# Designing a minibinder against a staphylococcal BRO-N domain

This site asked a binder to do two things at once: cover a patch of aromatic and aliphatic side chains, and accommodate the acidic residues around it, which are costly to take out of water without a partner. The target was a BRO-N domain-containing protein from Staphylococcus.

Target sequence: MIKQIFNDKEIRFIEKEDEYWAVAGDVAKVLGYSHTPHMTRLLDESEKAVHNVVTVKGKQNAVIILEIGIYEAIWNSRRDEAQEF

Starting binder, a helical design of 93 residues: SRERVVRRYQKRIALAKAAGRFYEKNGRLPSPRTFRRVAYGSANDEESKELDRLSEEEYESLEEFVKKMSIEELLSYSISVIKEFFDIFRKLQ

All structures and binding outcomes here were predicted by computation, and none was measured. Each variant was built from and compared with the parent sequence, meaning the best design up to that point. Residues belong to the binder unless marked as the target's.

## Helices 1 and 2 and the acidic rim

S1A, at the N-terminus, left predicted affinity about the same and was not kept. Ser1 had made a backbone hydrogen bond to target Asp18, whereas alanine had no lasting contact. A bond at a flexible chain end was probably worth little.

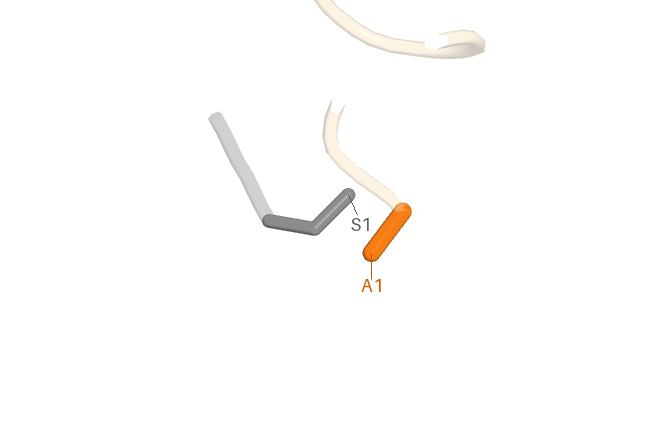
S1A, with no target residue near enough to draw; close-ups show the old side chain in gray, the new one in orange and target residues in blue. Dashes in these pictures mark polar contacts in a single prediction; the description keeps to bonds found in a majority of the models.

R12H in helix 1 and F35T in helix 2 together weakened the modelled interaction. Position 12 traded a salt bridge with target Glu19 for contact with target Ile68 and Glu72. Phe35 had covered target Ile68, Tyr71 and Trp75, but threonine reached only the tryptophan. The binder also shifted, and Arg8 lost its own salt bridge, so either mutation could have been responsible.

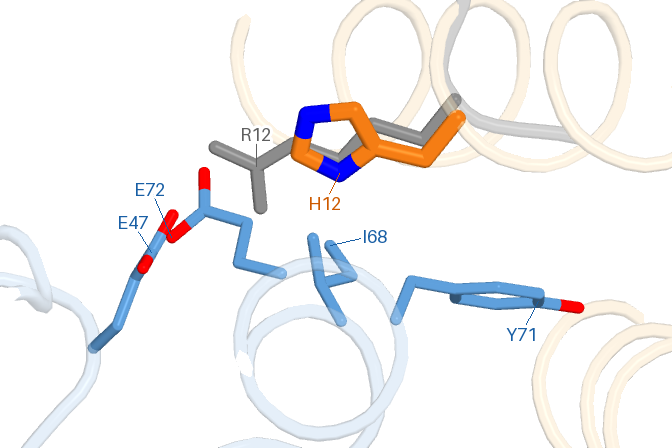
R12H near target Glu47, Ile68, Tyr71 and Glu72, with the old binder laid onto the new pose.

## Helix 4 and the hydrophobic patch

F86Y, in helix 4, raised predicted affinity and entered the parent sequence. Both rings lay against target Phe6, Leu31 and Ile74, so the contacts did not explain the gain. Tyrosine may have suited the border of the patch, where its hydroxyl could stay in polar surroundings.

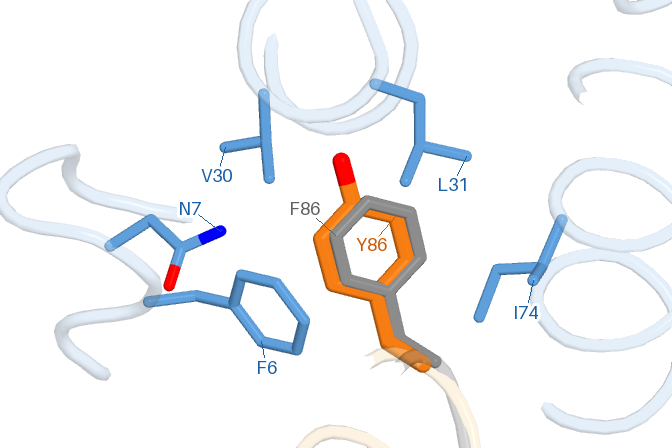
F86Y beside target Phe6, Asn7, Val30, Leu31 and Ile74.

Predicted affinity fell with I82A and Y86K, both in helix 4. Ile82 had nestled among target Phe6, Glu67, Ile70 and Tyr71, and alanine retained only the tyrosine. Lys86 still reached target Leu31 and Ile74, but no longer target Phe6. Poorer coverage of the nonpolar surface was a plausible cause.

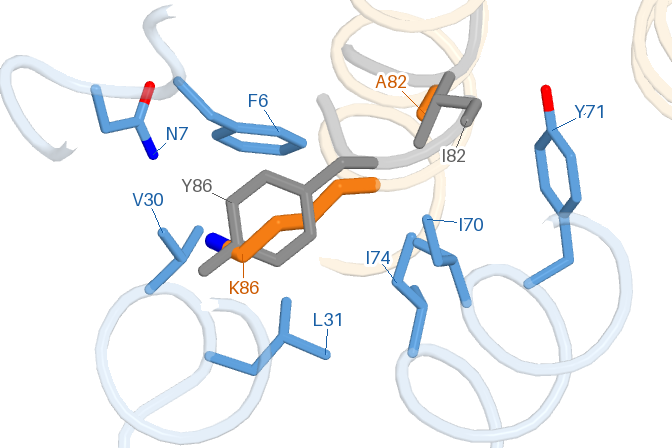
I82A and Y86K facing target Phe6, Leu31, Ile70, Tyr71 and Ile74.

P30N, in a loop, combined with L75V in helix 4, was expected to hurt. Pro30 had only grazed target Trp75, while asparagine rested against it and made a backbone hydrogen bond. The shorter Val75, however, gave up target Ile2, Gln4 and Phe13 and touched target Tyr20 instead, and Tyr86 came away from target Phe6. Those losses apparently outweighed the new bond.

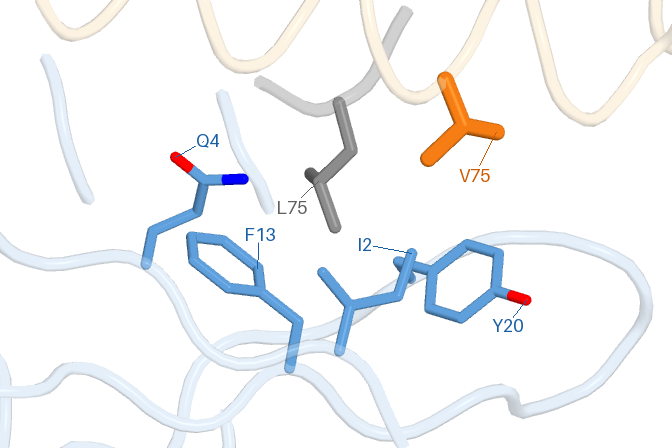
L75V among target Ile2, Gln4, Phe13 and Tyr20.

## Helices 1 and 2 and the far end of helix 4

R8S, in helix 1, made no real difference to the modelled interaction, so arginine stayed. Arg8 had formed a salt bridge with target Glu19 and a hydrogen bond to the backbone of target Asp18. Serine simply hydrogen-bonded to the glutamate, which suggested that a charge was not essential here.

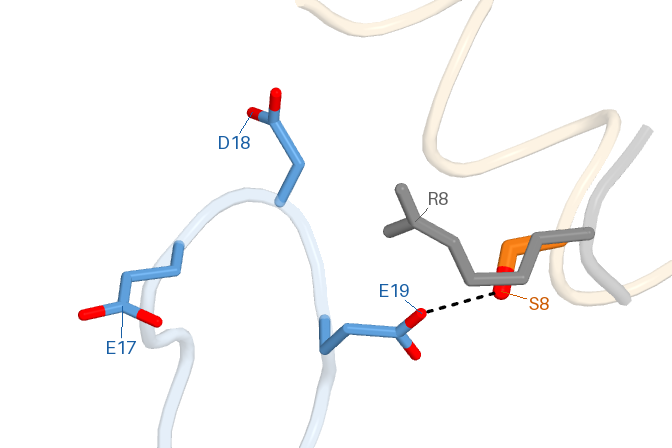
R8S next to target Glu17, Asp18 and Glu19.

With V5F in helix 1 and R90K in helix 4, the modelled interaction got stronger, and both were carried forward. Val5 had touched target Asp18, whereas phenylalanine lay against target Tyr20, from which Tyr9 eased away. Neither residue at position 90 had a persistent partner. The new aromatic pairing was an appealing explanation, but it was never tested alone.

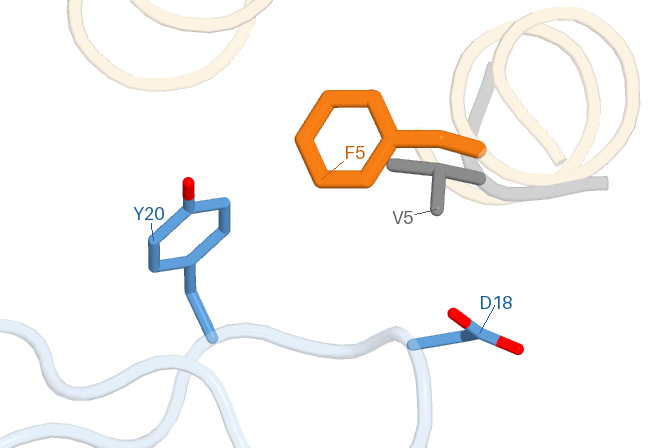
V5F with target Asp18 and Tyr20.

F35I in helix 2 plus L92K in helix 4 lowered predicted affinity. Isoleucine held on to target Ile68 but lost target Tyr71 and Trp75, and Ala16 and Ile82 also shed contacts. Position 92 had no regular partner before or after. I suspect the missing ring, since a compact branched side chain cannot span as much surface.

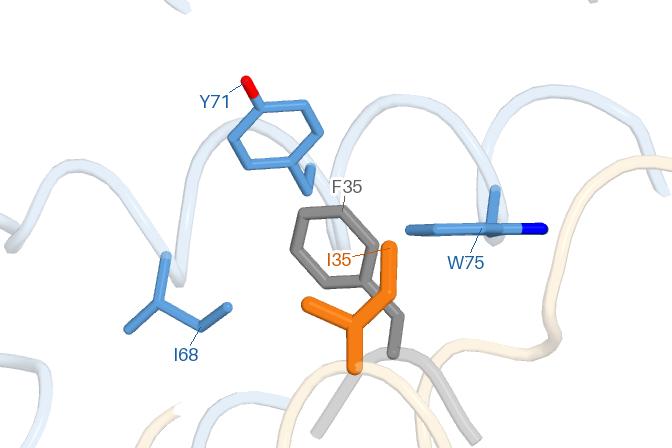
F35I opposite target Ile68, Tyr71 and Trp75.

On its own, K90A in helix 4 was expected to hurt. Neither lysine nor alanine engaged the target consistently, so the contacts offered no explanation. Removing a positive charge near an acidic target may have cost some longer-range attraction.

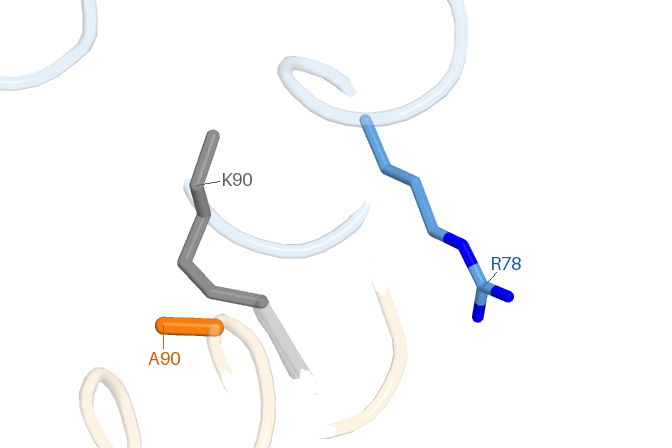
K90A in the vicinity of target Arg78.

Y9D in helix 1 and S31W in the loop before helix 2 made the modelled interaction far weaker. Tyr9 had hydrogen-bonded to the backbone of target Tyr20, while aspartate put a negative charge near target Glu67. Ser31 had brushed target Trp75, but tryptophan found no stable partner, and Tyr40 lost its hydrogen bond to target Glu47. Repulsion between the carboxylates probably contributed.

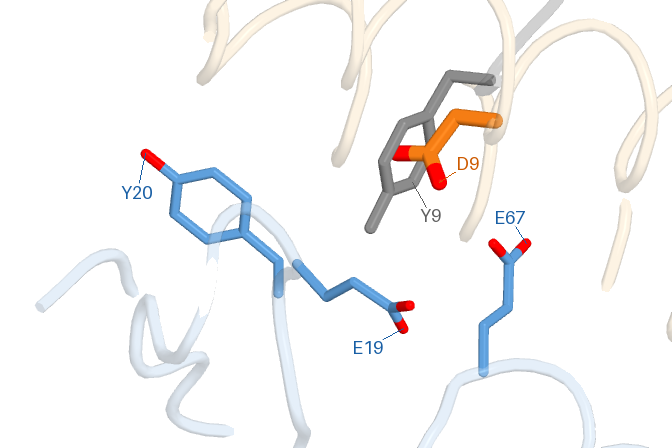
Y9D near target Glu19, Tyr20 and Glu67.

## Helix 4 and its flanks

Predicted affinity rose with K83Q in helix 4 and Q93Y at the C-terminus, and both joined the parent sequence. Gln83 preserved the lysine's contact with target Phe6 and also reached target Asn7, hydrogen-bonding to its backbone. Gln93 had leaned on target Arg78 and Glu81, whereas tyrosine only skimmed the arginine. A glutamine amide is a natural partner for exposed backbone, though the credit could not be divided.

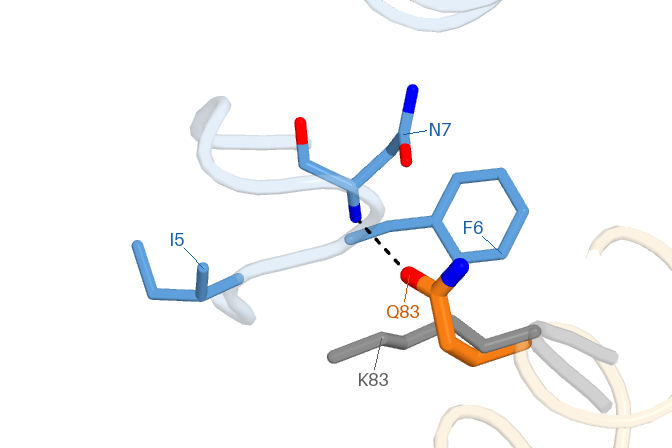
K83Q alongside target Ile5, Phe6 and Asn7.

S1N at the N-terminus with S78T in helix 4 was expected neither to help nor to hurt, and neither was kept. Position 1 lost its faint contact with target Asp18. Thr78 rested against target Glu67 without the serine's hydrogen bond, while Glu72 gained a backbone hydrogen bond to target Gln4. These small changes may have cancelled out.

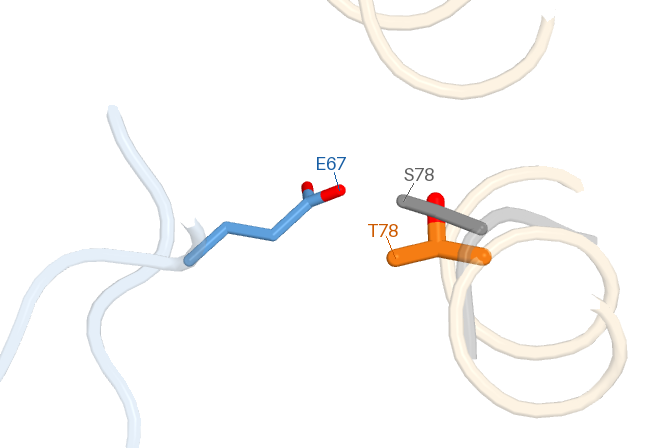
S78T beside target Glu67.

R8H in helix 1 and I82W in helix 4 sent predicted affinity sharply down. His8 still touched target Glu19 but lacked the arginine's salt bridge and hydrogen bond. Trp82 stayed with target Glu67 and Tyr71 and lost target Phe6 and Ile70. Because position 8 had tolerated serine, the likelier problem was an indole too bulky for the isoleucine's niche.

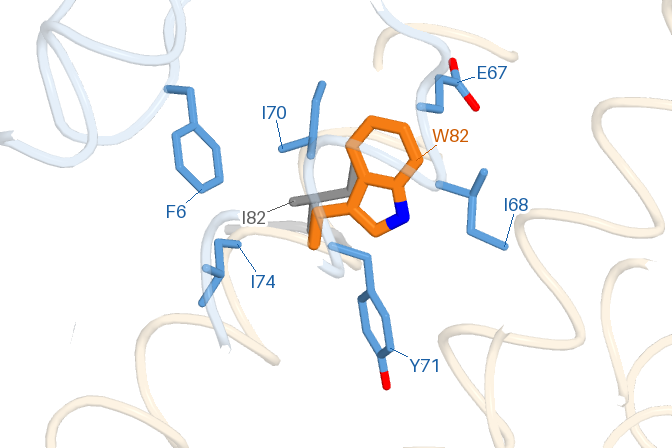
I82W among target Phe6, Glu67, Ile68, Ile70, Tyr71 and Ile74.

The modelled interaction became much weaker with I79F and F89L, both in helix 4. Phe79 kept target Gln4, Phe6 and Phe13 and added target Ile11, and Leu89 kept target Ile74, Trp75 and Arg78. Nearby, however, Leu75 lost target Gln4, Ile82 lost target Phe6, and Gln83 lost its bond to the backbone of target Asn7. The larger residue at 79 may have propped the helix up, or leucine may have filled its site less well.

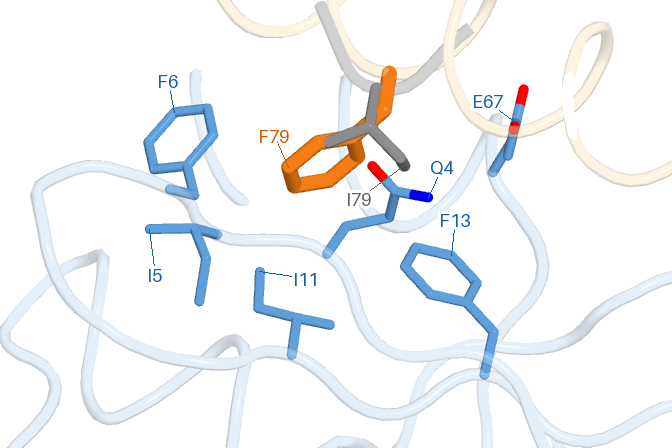
I79F facing target Gln4, Phe6, Ile11 and Phe13.

E72W, near the start of helix 4, left predicted affinity essentially unchanged and was not adopted. Glutamate and tryptophan both touched only target Ile2, so the extra nonpolar area seemed to find little more to cover.

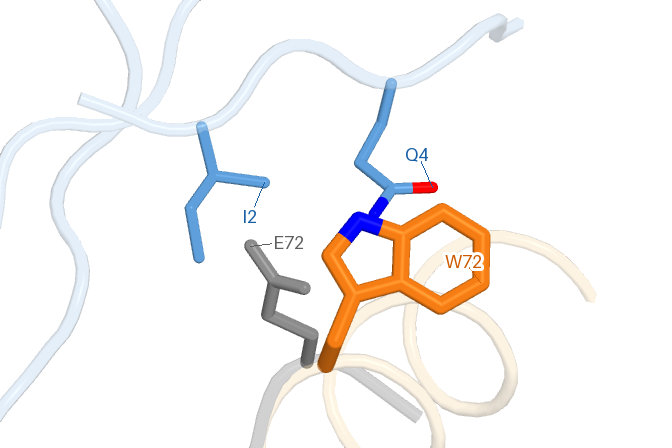
E72W near target Ile2 and Gln4.

Pairing F35M in helix 2 with E72I in helix 4 was expected to hurt. Methionine retained target Tyr71 but let go of target Ile68 and Trp75, while position 72 still met target Ile2. Given the tolerance for tryptophan at 72, this pointed again to the broad ring of Phe35.

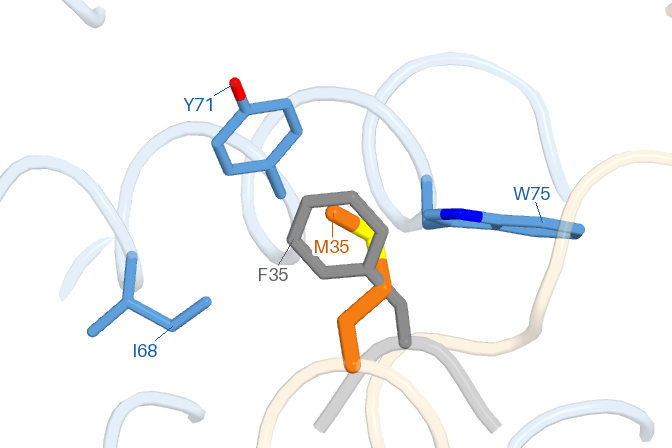
F35M with target Ile68, Tyr71 and Trp75.

## Around target Tyr20

I71K, in helix 4, strengthened the modelled interaction and became part of the parent sequence. Like isoleucine, lysine lay against target Tyr20, but it also formed a salt bridge with target Glu15. It appeared to suit this boundary, offering methylene groups to the ring and a charged tip to the acid.

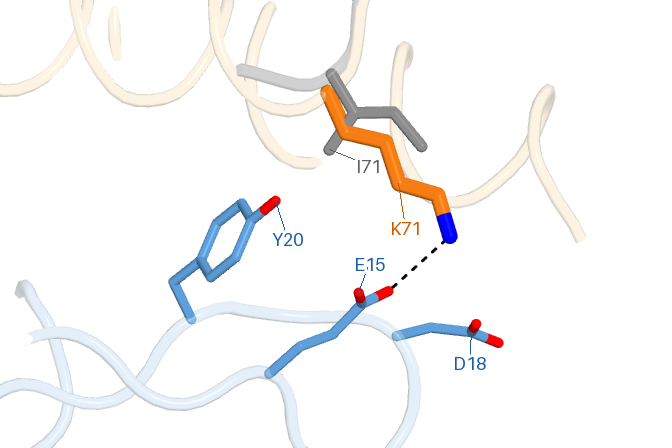
I71K beside target Glu15, Asp18 and Tyr20.

L75Y, a helical turn further along, lowered predicted affinity. Leucine had fitted among target Ile2, Gln4, Phe13 and Tyr20. Tyrosine lost the first of these, and Lys71 came off target Tyr20. The longer, rigid side chain probably fitted less well and disturbed its neighbour.

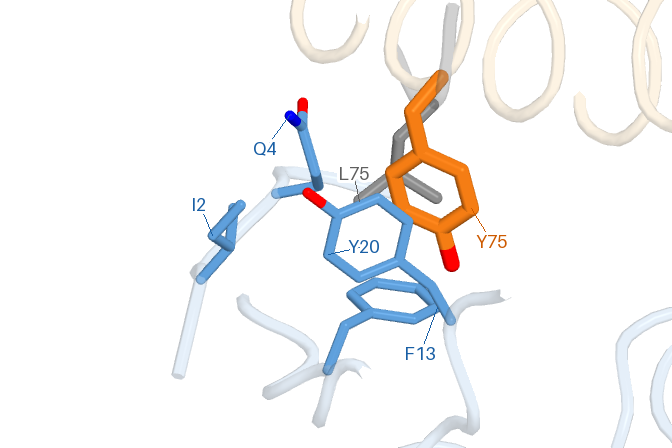
L75Y among target Ile2, Gln4, Phe13 and Tyr20.

With Y9R in helix 1, the modelled interaction got weaker. Tyrosine had rested on target Glu19 and bonded to the backbone of target Tyr20, whereas arginine formed salt bridges with target Glu19 and Glu67. Although Arg4 and Arg8 gained contacts too, Arg12 lost its bridge to target Glu19 and Ser78 its hydrogen bond to target Glu67. The new arginine seemed to compete for acids that already had partners.

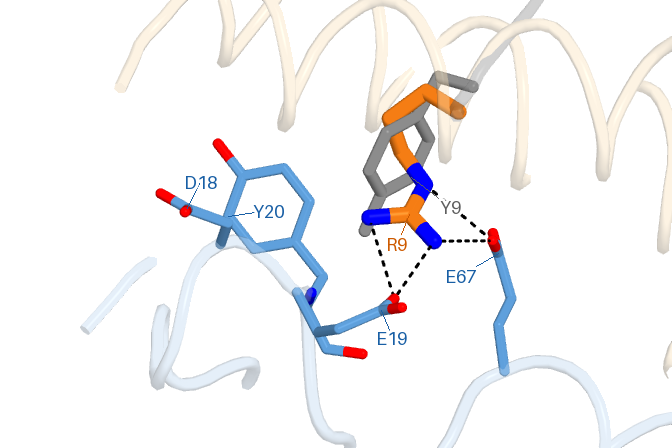
Y9R near target Asp18, Glu19, Tyr20 and Glu67.

## The interface as a whole

The best design overall: SRERFVRRYQKRIALAKAAGRFYEKNGRLPSPRTFRRVAYGSANDEESKELDRLSEEEYESLEEFVKKMSKEELLSYSISVIQEFYDIFKKLY

It carried V5F, I71K, K83Q, F86Y, R90K and Q93Y, and its predicted affinity was far higher than at the start. In its model, Tyr86 touched target Asn7 and Lys90 hydrogen-bonded to that same residue, a possible clue to the F86Y and K90A results.

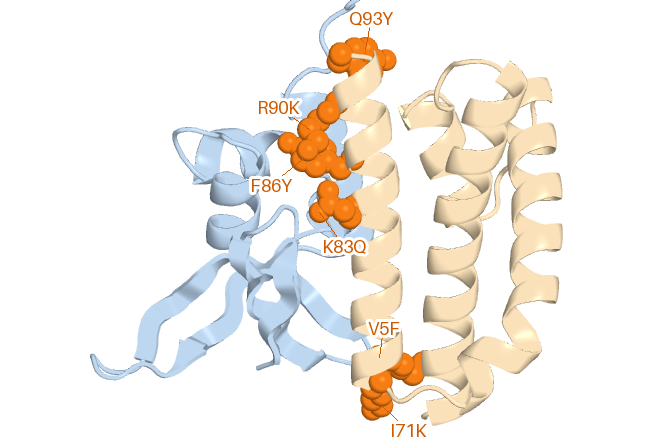
The final complex, with the target in pale blue, the binder in pale orange and side chains that differ from the start as orange spheres.

The predictions favored a closely fitted nonpolar face on helix 4. Medium-sized aliphatic residues at 75, 79 and 82 covered the region around target Phe6 and Phe13, and aromatic rings at 85, 86 and 89 surrounded target Ile74, with tyrosine preferred at 86. From helix 2, Phe35 spanned target Ile68, Tyr71 and Trp75. Every variant that replaced it fared worse, although each carried a second mutation.

Around that core, the models favored lysine at 71 for target Glu15 and Tyr20, tyrosine at 9 for the target backbone, and lysine over alanine at 90. Phe5 and Gln83 also looked useful, on evidence from paired mutations. Arg12 and Arg36 supplied salt bridges to the acidic rim, while positions 1, 8 and 72 tolerated some change.

The predictions argued against shrinking or enlarging the aliphatic core residues, placing an acid near target Glu67, and adding a positive charge where it displaced existing polar partners.